# Antibody mutations at the interface with NIF3

The target is NGG1p interacting factor NIF3 from Campylobacterales: MIKNYQIIFYVPLGYCEVVKETMFEAGAGKVGNYEACAFQTKGEGQFRPIKEANPFLGEKDKLEKVAEYKVEMLCMGDKLEGAVKAMKKAHPYEEVAYGVFEMLEV

The starting Fv, numbered sequentially along each chain, is: VH: QVQLVQSGAEVKKPGSSVKVSCKASGGTDSIYGTSWVRQAPGQGLEYLGWIVATINMTKYNEKFKGRVTITADKSTSTAYMELSSLRSEDTAVYYCARLWGLKVSSDGNDYWGQGTMVTVSS VL: DVVMTQSPLSLPVTLGQPASISCRSSQSLLFFFGFTALYWFQQRPGQSPRRLIYKASKRASGVPDRFSGSGSGTDFTLKISRVEAEDVGVYYCMQGLDLLLTFGQGTKLEIK

The two are predicted to dock like this:
């Protein structure tokens, strides 16, 4: 039985469409007779730099806030590895904030 | 190692169109984009648009109001930029380049074509 | 649209002296985890542009260490610690906040 997964990731506003499209080409976002299925919500990501001697992270210990989309899409298990790899390759960050969740049938 | 080779210089009349090619060699299977930038004589760099050939996705600078069309042929690793309804102010060197945000996750280099001079005159 | 503004637009410099070029963006270029989508390009006379600095402060391959980038959110600086004759050309900042990449107006560096 091929299981369904929900992929959730965070992406800068200007890169959302390219990352989604790359994942769709890898097989994510198909639901029945529909493709390119996703949900995104505009939000505010935050972080506080704690590393020293990096003047481009903002000020050490200052809470920084950046606009991003939270993106959610379904993915069949046989396409999951390819879709996540596509997401990472298209994503502007070297370390992507994401999660993958197995879906139960009830 | 990527090399970008562009088509040769062109002389065009106002109202016509031009199509510049950009052939990549040494490329990989990686997702990447091809950007188009122009530079009028004595002027700065002006962005036209880009294409990600693997997903056939494009985006354009609104300044050109649909006069620009960017396409790609994956089988020949060639991108094209067509500018229509040419005006004298479109006289410029046109560059293709790989600059960009899809590859920001890697510390890769940029690659530029040699430039294509397009002259629009009566 | 993100507007990139450079100063000065013309920069005559004596050989061996430092040079400094400013760039301001109309929007913050800070991304998550400190990635900053600000780039510097050099265009020598008669040549295609080349990238000098990416991620605001990191030198591209083959760029001498006399070039350095710095700045925060919206305000950025390119510095050349000791200008050499080969540094003549036009310098551009560029934003990568979105895929519609925009350039500053350019700064022409000349030896004088």
């Amino acid at each position: 039985m091929i299981k369904n997964y929900q992929i959730i990731f965070y992406v800068p506003l200007g890169y959302c469409e390219v990352v989604k499209e790359t994942m769709f080409e890898a097989g994510a976002g198909k639901v029945g007779n529909y493709e390119a299925c996703a949900f995104q919500t505009k939000g505010e990501g935050q972080f506080r730099p704690i590393k020293e001697a990096n003047p481009f992270l903002g000020e050490k210990d200052k809470l920084e806030k950046v606009a991003e989309y939270k993106v959610e899409m379904l993915c069949m298990g046989d396409k999951l590895e390819g879709a996540v790899k596509a997401m990472k390759k298209a994503h502007p960050y070297e370390e992507v904030a994401y999660g993958v969740f197995e879906m139960l049938e009830v | 190692q990527v090399q970008l080779v562009q088509s040769g210089a062109e002389v065009k009349k106002p109202g016509s169109s031009v199509k510049v090619s950009c052939k990549a060699s040494g490329g990989t299977d990686s997702i990447y984009g091809t950007s188009w930038v122009r530079q009028a004589p004595g002027q700065g760099l002006e962005y036209l648009g880009w294409i990600v050939a693997t997903i056939n996705m494009t985006k354009y600078n609104e300044k050109f109001k649909g006069r620009v069309t960017i396409t790609a042929d994956k089988s020949t690793s060639t991108a094209y930029m067509e500018l229509s309804s040419l005006r004298s102010e479109d006289t410029a060197v046109y560059y293709c380049a790989r600059l960009w945000g899809l590859k920001v996750s890697s510390d890769g280099n940029d690659y530029w074509g040699q430039g294509t001079m397009v002259t629009v005159s009566s | 649209d993100v507007v990139m503004t450079q100063s000065p637009l013309s920069l005559p410099v004596t050989l061996g002296q430092p040079a400094s070029i400013s760039c301001r963006s109309s929007q913050s270029l800070l991304f998550f985890f400190g990635f900053t989508a600000l780039y510097w390009f050099q265009q020598r006379p008669g040549q295609s542009p080349r990238r000098l600095i990416y991620k605001a402060s990191k030198r591209a391959s083959g760029v001498p260490d006399r070039f350095s980038g710095s700045g925060s959110g919206t305000d950025f600086t390119l510095k050349i610690s000791r200008v050499e004759a080969e540094d003549v050309g036009v310098y551009y900042c560029m934003q990568g906040l979105d895929l519609l990449l925009t350039f500053g107006q350019g700064t022409k560096l000349e030896i004088k």

All structures and binding outcomes here are computational predictions, and none has been measured.

## CDR-H3 and CDR-L1

The first design combines VH S105→M with VL G34→L. The serine grazes target P92, Y93 and E94, and the glycine lightly meets target F47, F56 and L57. Predicted affinity falls, so the starting design is retained. The leucine rests on target F47 and VH M57 gains target E21, but the new methionine finds no lasting partner. Either site may lack room for the larger residue.

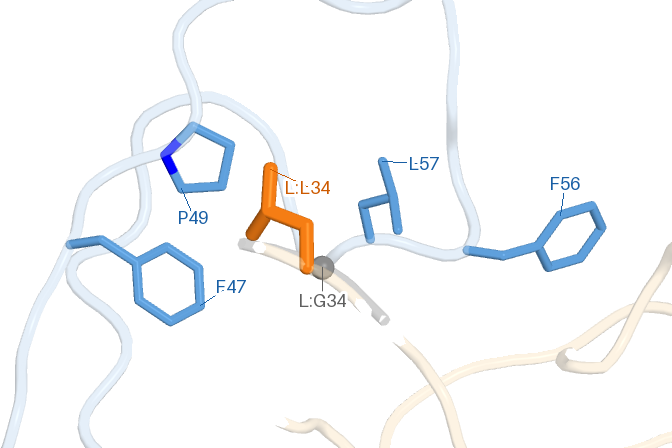
VL G34→L near target F47, P49, F56 and L57, with the old side chain gray, the new one orange and target residues blue. Dashes in these pictures mark polar contacts in a single prediction; only those that persist from model to model count as bonds in the text.

The next design pairs VH S105→I, at the same lightly engaged serine, with VL F33→E, which replaces a ring lying on target F47. It is predicted to bind more weakly and is discarded. The binding pose shifts, the isoleucine makes no stable contact, and the glutamate only brushes target Y93 and E95. Lost aromatic packing is a plausible cause, although neither mutation is isolated.

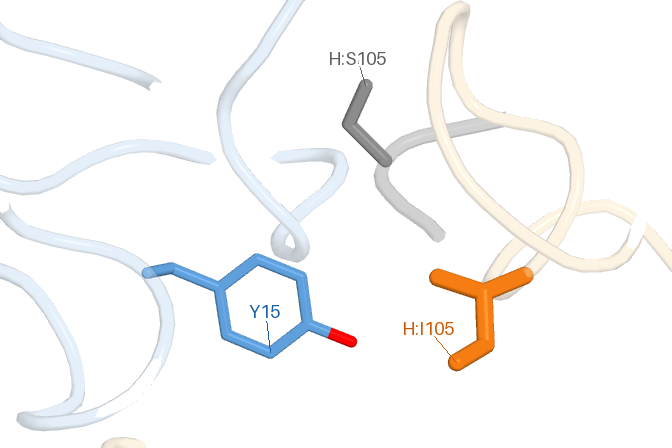
VH S105→I near target Y15, with the old binder superimposed on the new pose.

VH V104→L lengthens a side chain that sits against target P92. Predicted affinity is essentially unchanged, and valine stays. The leucine contacts target P92 and Y93, and its backbone hydrogen-bonds to that of P92, but these additions bring no evident benefit.

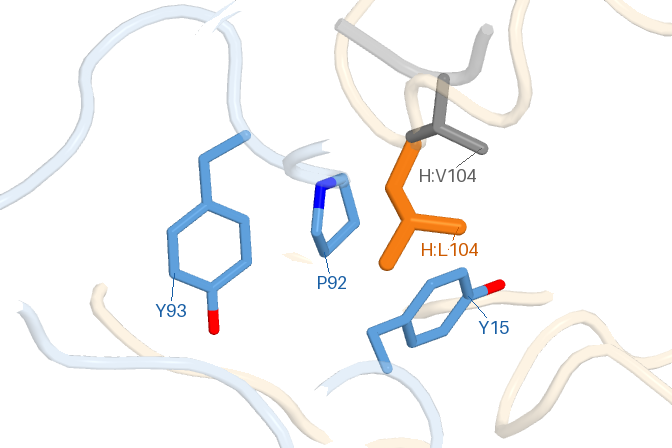
VH V104→L with target Y15, P92 and Y93.

VH S105→Q changes the serine beside target P92, Y93 and E94, while VL F31→M replaces a ring touching target P12, Y15 and Y93. The design is level by the score and is not adopted. The glutamine lies against target Y93 and E94 and hydrogen-bonds to the E94 backbone, whereas the methionine loses target Y15. A gain and a loss may cancel.

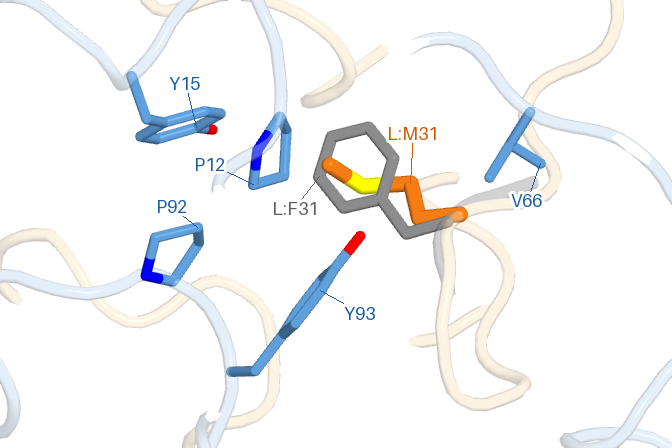
VL F31→M with target P12, Y15, V66, P92 and Y93.

## The VL loops and CDR-H1

VL L100→I alters a CDR-L3 residue with no persistent target contact. Predicted binding stays about the same, and leucine remains. The isoleucine is equally unengaged, which probably explains the indifference.

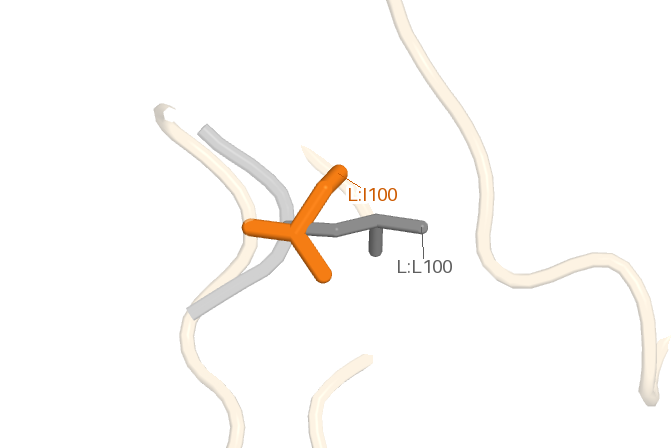
VL L100→I, with no target residue near enough to draw.

VL F32→Y adds a hydroxyl to a ring nestled among target G45, Q46, F47, E68 and Y93, at a position whose backbone hydrogen-bonds to Y93. Predicted affinity holds steady, and the mutation is set aside. The tyrosine keeps that bond, adds another to the backbone of target Q46, and exchanges target E68 for V66. The new bond may only repay the cost of stripping water from the hydroxyl.

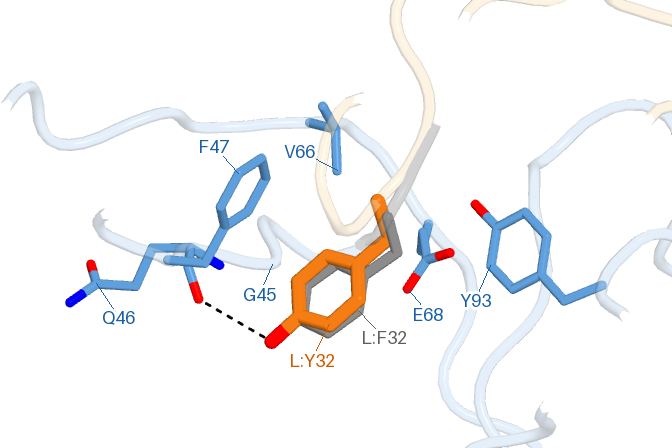
VL F32→Y among target G45, Q46, F47, V66, E68 and Y93.

VH I31→S and VL L97→T make two hydrophobic residues polar. The isoleucine leans on target K89, and the leucine skims target G14 and Y15. By the score the design is equivalent, so neither mutation is kept. The serine hydrogen-bonds to target K89, the threonine grazes target Y15, and VL F31 loses its packing on that tyrosine. The polar contact may roughly offset the lost packing.

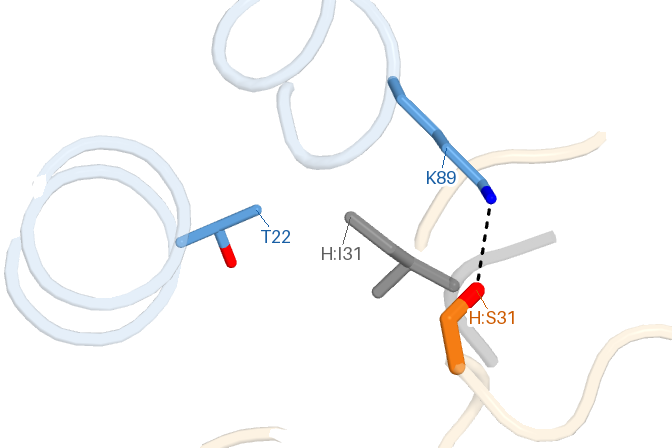
VH I31→S beside target T22 and K89.

VL F32→M puts a flexible side chain in place of the ring contacting target G45, Q46, F47, E68 and Y93. Predicted affinity rises, making this the best design so far. The methionine preserves those contacts and the backbone hydrogen bond while also reaching target V66, and VH M57 gains target E21. Tyrosine also reaches V66 without benefit, so the advantage probably lies in how a pliable, nonpolar chain fits the site.

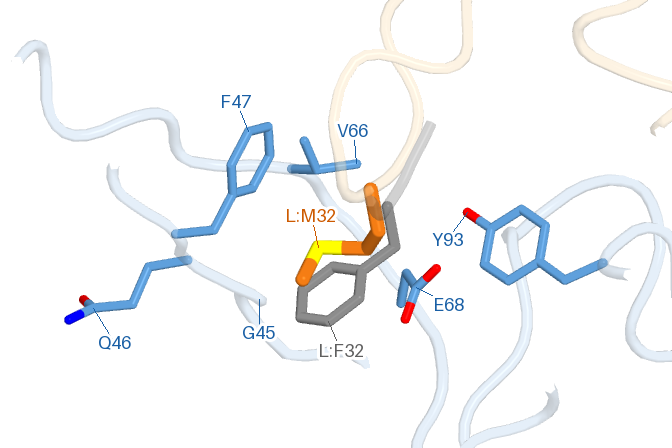
VL F32→M among target G45, Q46, F47, V66, E68 and Y93.

With VL M32 carried forward, VL K58→N removes a charge from a CDR-L2 residue that has no stable target contact. Predicted affinity hardly moves, and lysine is retained. The asparagine also finds no partner, suggesting that the position contributes little.

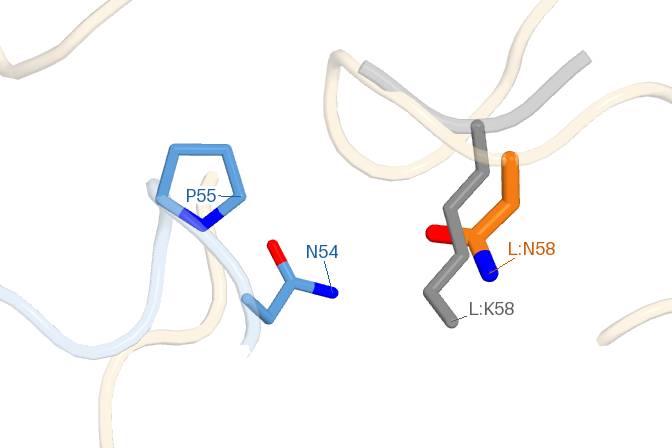
VL K58→N near target N54 and P55.

VL F31→K and VL F33→D put charges in place of two rings, the first lying on target P12, Y15 and Y93 and the second on target F47. This design is predicted to bind far more weakly and is dropped. Both new residues contact target Y93, with the lysine hydrogen-bonding to the target backbone at P92 and the aspartate at E94. Elsewhere, VH K103 gains target P92 and the VL L97 backbone bonds to target Y15, but VL M32 loses target E68 and VL F35 loses target Y93. The new bonds apparently cannot replace hydrophobic packing, and the aspartate may be poorly suited to its acidic surroundings.

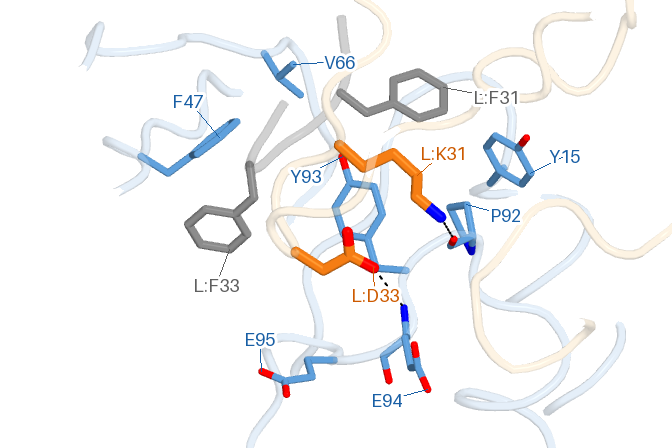
VL F31→K and VL F33→D with target Y15, F47, V66, P92, Y93, E94 and E95.

VH I31→Y and VL F33→W enlarge residues that rest on target K89 and F47, respectively. The design is on a par with the best design so far by the score, and is not taken up. The tyrosine keeps target K89 and adds T22, while the tryptophan stays on target F47. Larger rings seem tolerated here without being useful.

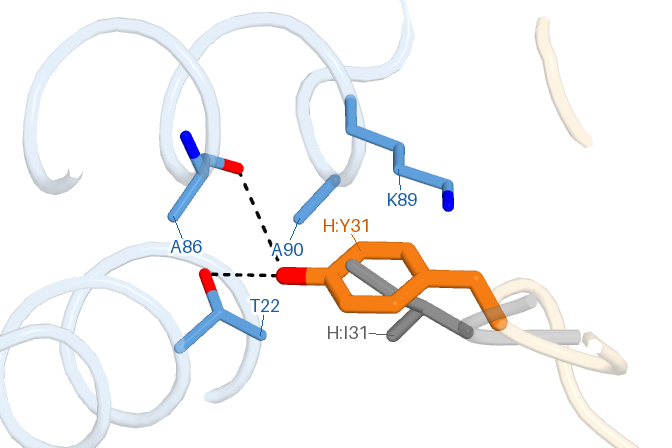
VH I31→Y with target T22, A86, K89 and A90.

VL F31→L substitutes an aliphatic side chain for the ring on target P12, Y15 and Y93. There is no appreciable change in predicted affinity, and phenylalanine stays. The leucine gives up target Y15 but holds P12 and Y93, which may be all the hydrophobic contact this position needs.

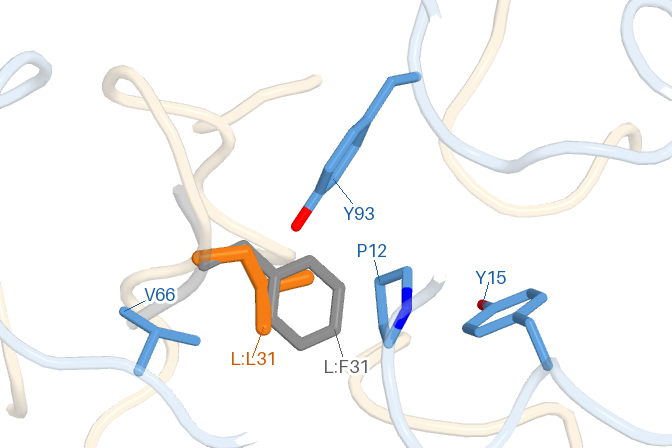
VL F31→L with target P12, Y15, V66 and Y93.

## The loops around target P92, Y93 and F47

VH S105→Q and VH N109→K alter two CDR-H3 residues, neither in steady contact with the target in the best design so far. The design is superior by the score, and both mutations are carried forward. The glutamine settles against target Y93 and E94, while the lysine remains unengaged. Glutamine packing is the visible explanation, but a longer-range effect of the lysine's charge is possible, and neither mutation is tested alone.

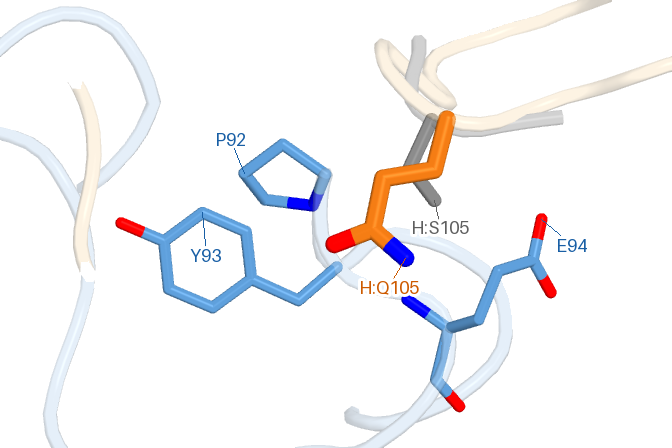
VH S105→Q with target P92, Y93 and E94.

VL M32→F restores the original ring where methionine contacts target G45, Q46, F47, V66, E68 and Y93. Predicted affinity decreases, so methionine is kept. The phenylalanine has the same partners and backbone hydrogen bond, so the contacts alone do not explain the difference. The result does agree with the earlier preference for methionine.

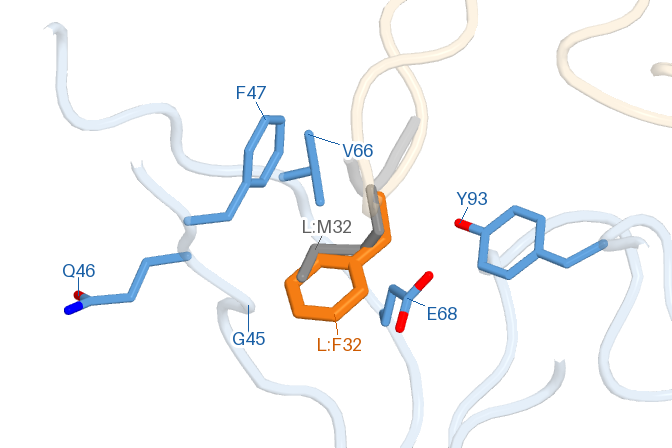
VL M32→F among target G45, Q46, F47, V66, E68 and Y93.

VL G34→A adds a methyl group to a glycine in glancing contact with target F47 and L57. The design is inferior by the score, and glycine remains. The alanine presses against target F47, and VL S70 gains target F56. Since the design with leucine here also fares worse, the loop may need glycine's small size or backbone freedom.

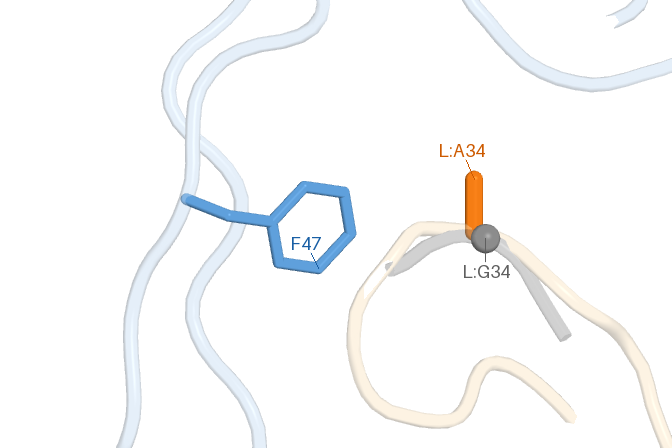
VL G34→A beside target F47.

VH L102→I changes the branching of a residue seated on target V18 and A90, and VL F31→L again replaces the ring on target P12, Y15 and Y93. Predicted affinity falls, and neither mutation is adopted. The isoleucine loses stable contact, VH V104 comes away from target P92, and VL L31 retains target P12 and Y93. Because VL F31→L alone is neutral in an earlier background, VH L102→I is the likelier cause, perhaps because branching near the backbone unsettles the loop.

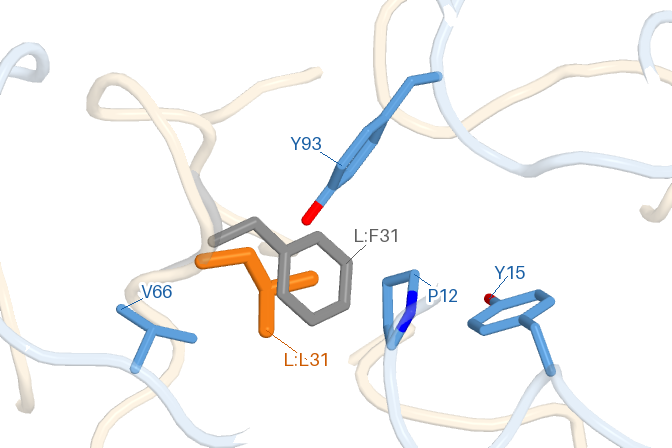
VL F31→L beside target P12, Y15, V66 and Y93.

## The interface as a whole

The best design overall carries VL F32→M, VH S105→Q and VH N109→K. Its interface is modelled with confidence, and it is predicted to bind far more tightly than the starting Fv.

Its sequence is: VH: QVQLVQSGAEVKKPGSSVKVSCKASGGTDSIYGTSWVRQAPGQGLEYLGWIVATINMTKYNEKFKGRVTITADKSTSTAYMELSSLRSEDTAVYYCARLWGLKVQSDGKDYWGQGTMVTVSS VL: DVVMTQSPLSLPVTLGQPASISCRSSQSLLFMFGFTALYWFQQRPGQSPRRLIYKASKRASGVPDRFSGSGSGTDFTLKISRVEAEDVGVYYCMQGLDLLLTFGQGTKLEIK

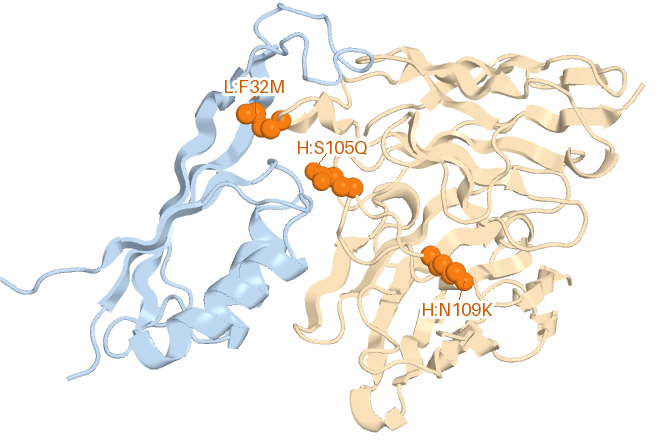
The final complex, with the target pale blue, the binder pale orange and side chains that differ from the start as orange spheres.

The predictions favor a hydrophobic CDR-L1. VL position 32 does best with methionine, which spans target G45 to F47, V66, E68 and Y93. VL position 31 accepts phenylalanine or leucine against target P12 and Y93, position 33 suits an aromatic ring on target F47, and position 34 is best left as glycine.

In CDR-H3, they favor VH L102 on target V18 and A90, valine or leucine at VH 104 on target P92, and VH Q105, accompanied by VH K109, with the glutamine on target Y93 and E94. Other modelled contacts are untested by mutation. VH W50, I55 and M57 cover the target helix from E17 to E25, VH D29 forms a salt bridge with target K89, VH K103 bonds to the target backbone, and VL G96 and L99 engage target Y15.

The predictions argue against charges in place of the CDR-L1 rings, any enlargement of VL G34 and, probably, isoleucine at VH 102. Methionine and isoleucine at VH 105 find no partner and appear only in inferior paired designs. Added contacts or hydrogen bonds do not reliably raise predicted affinity, especially when they displace hydrophobic packing.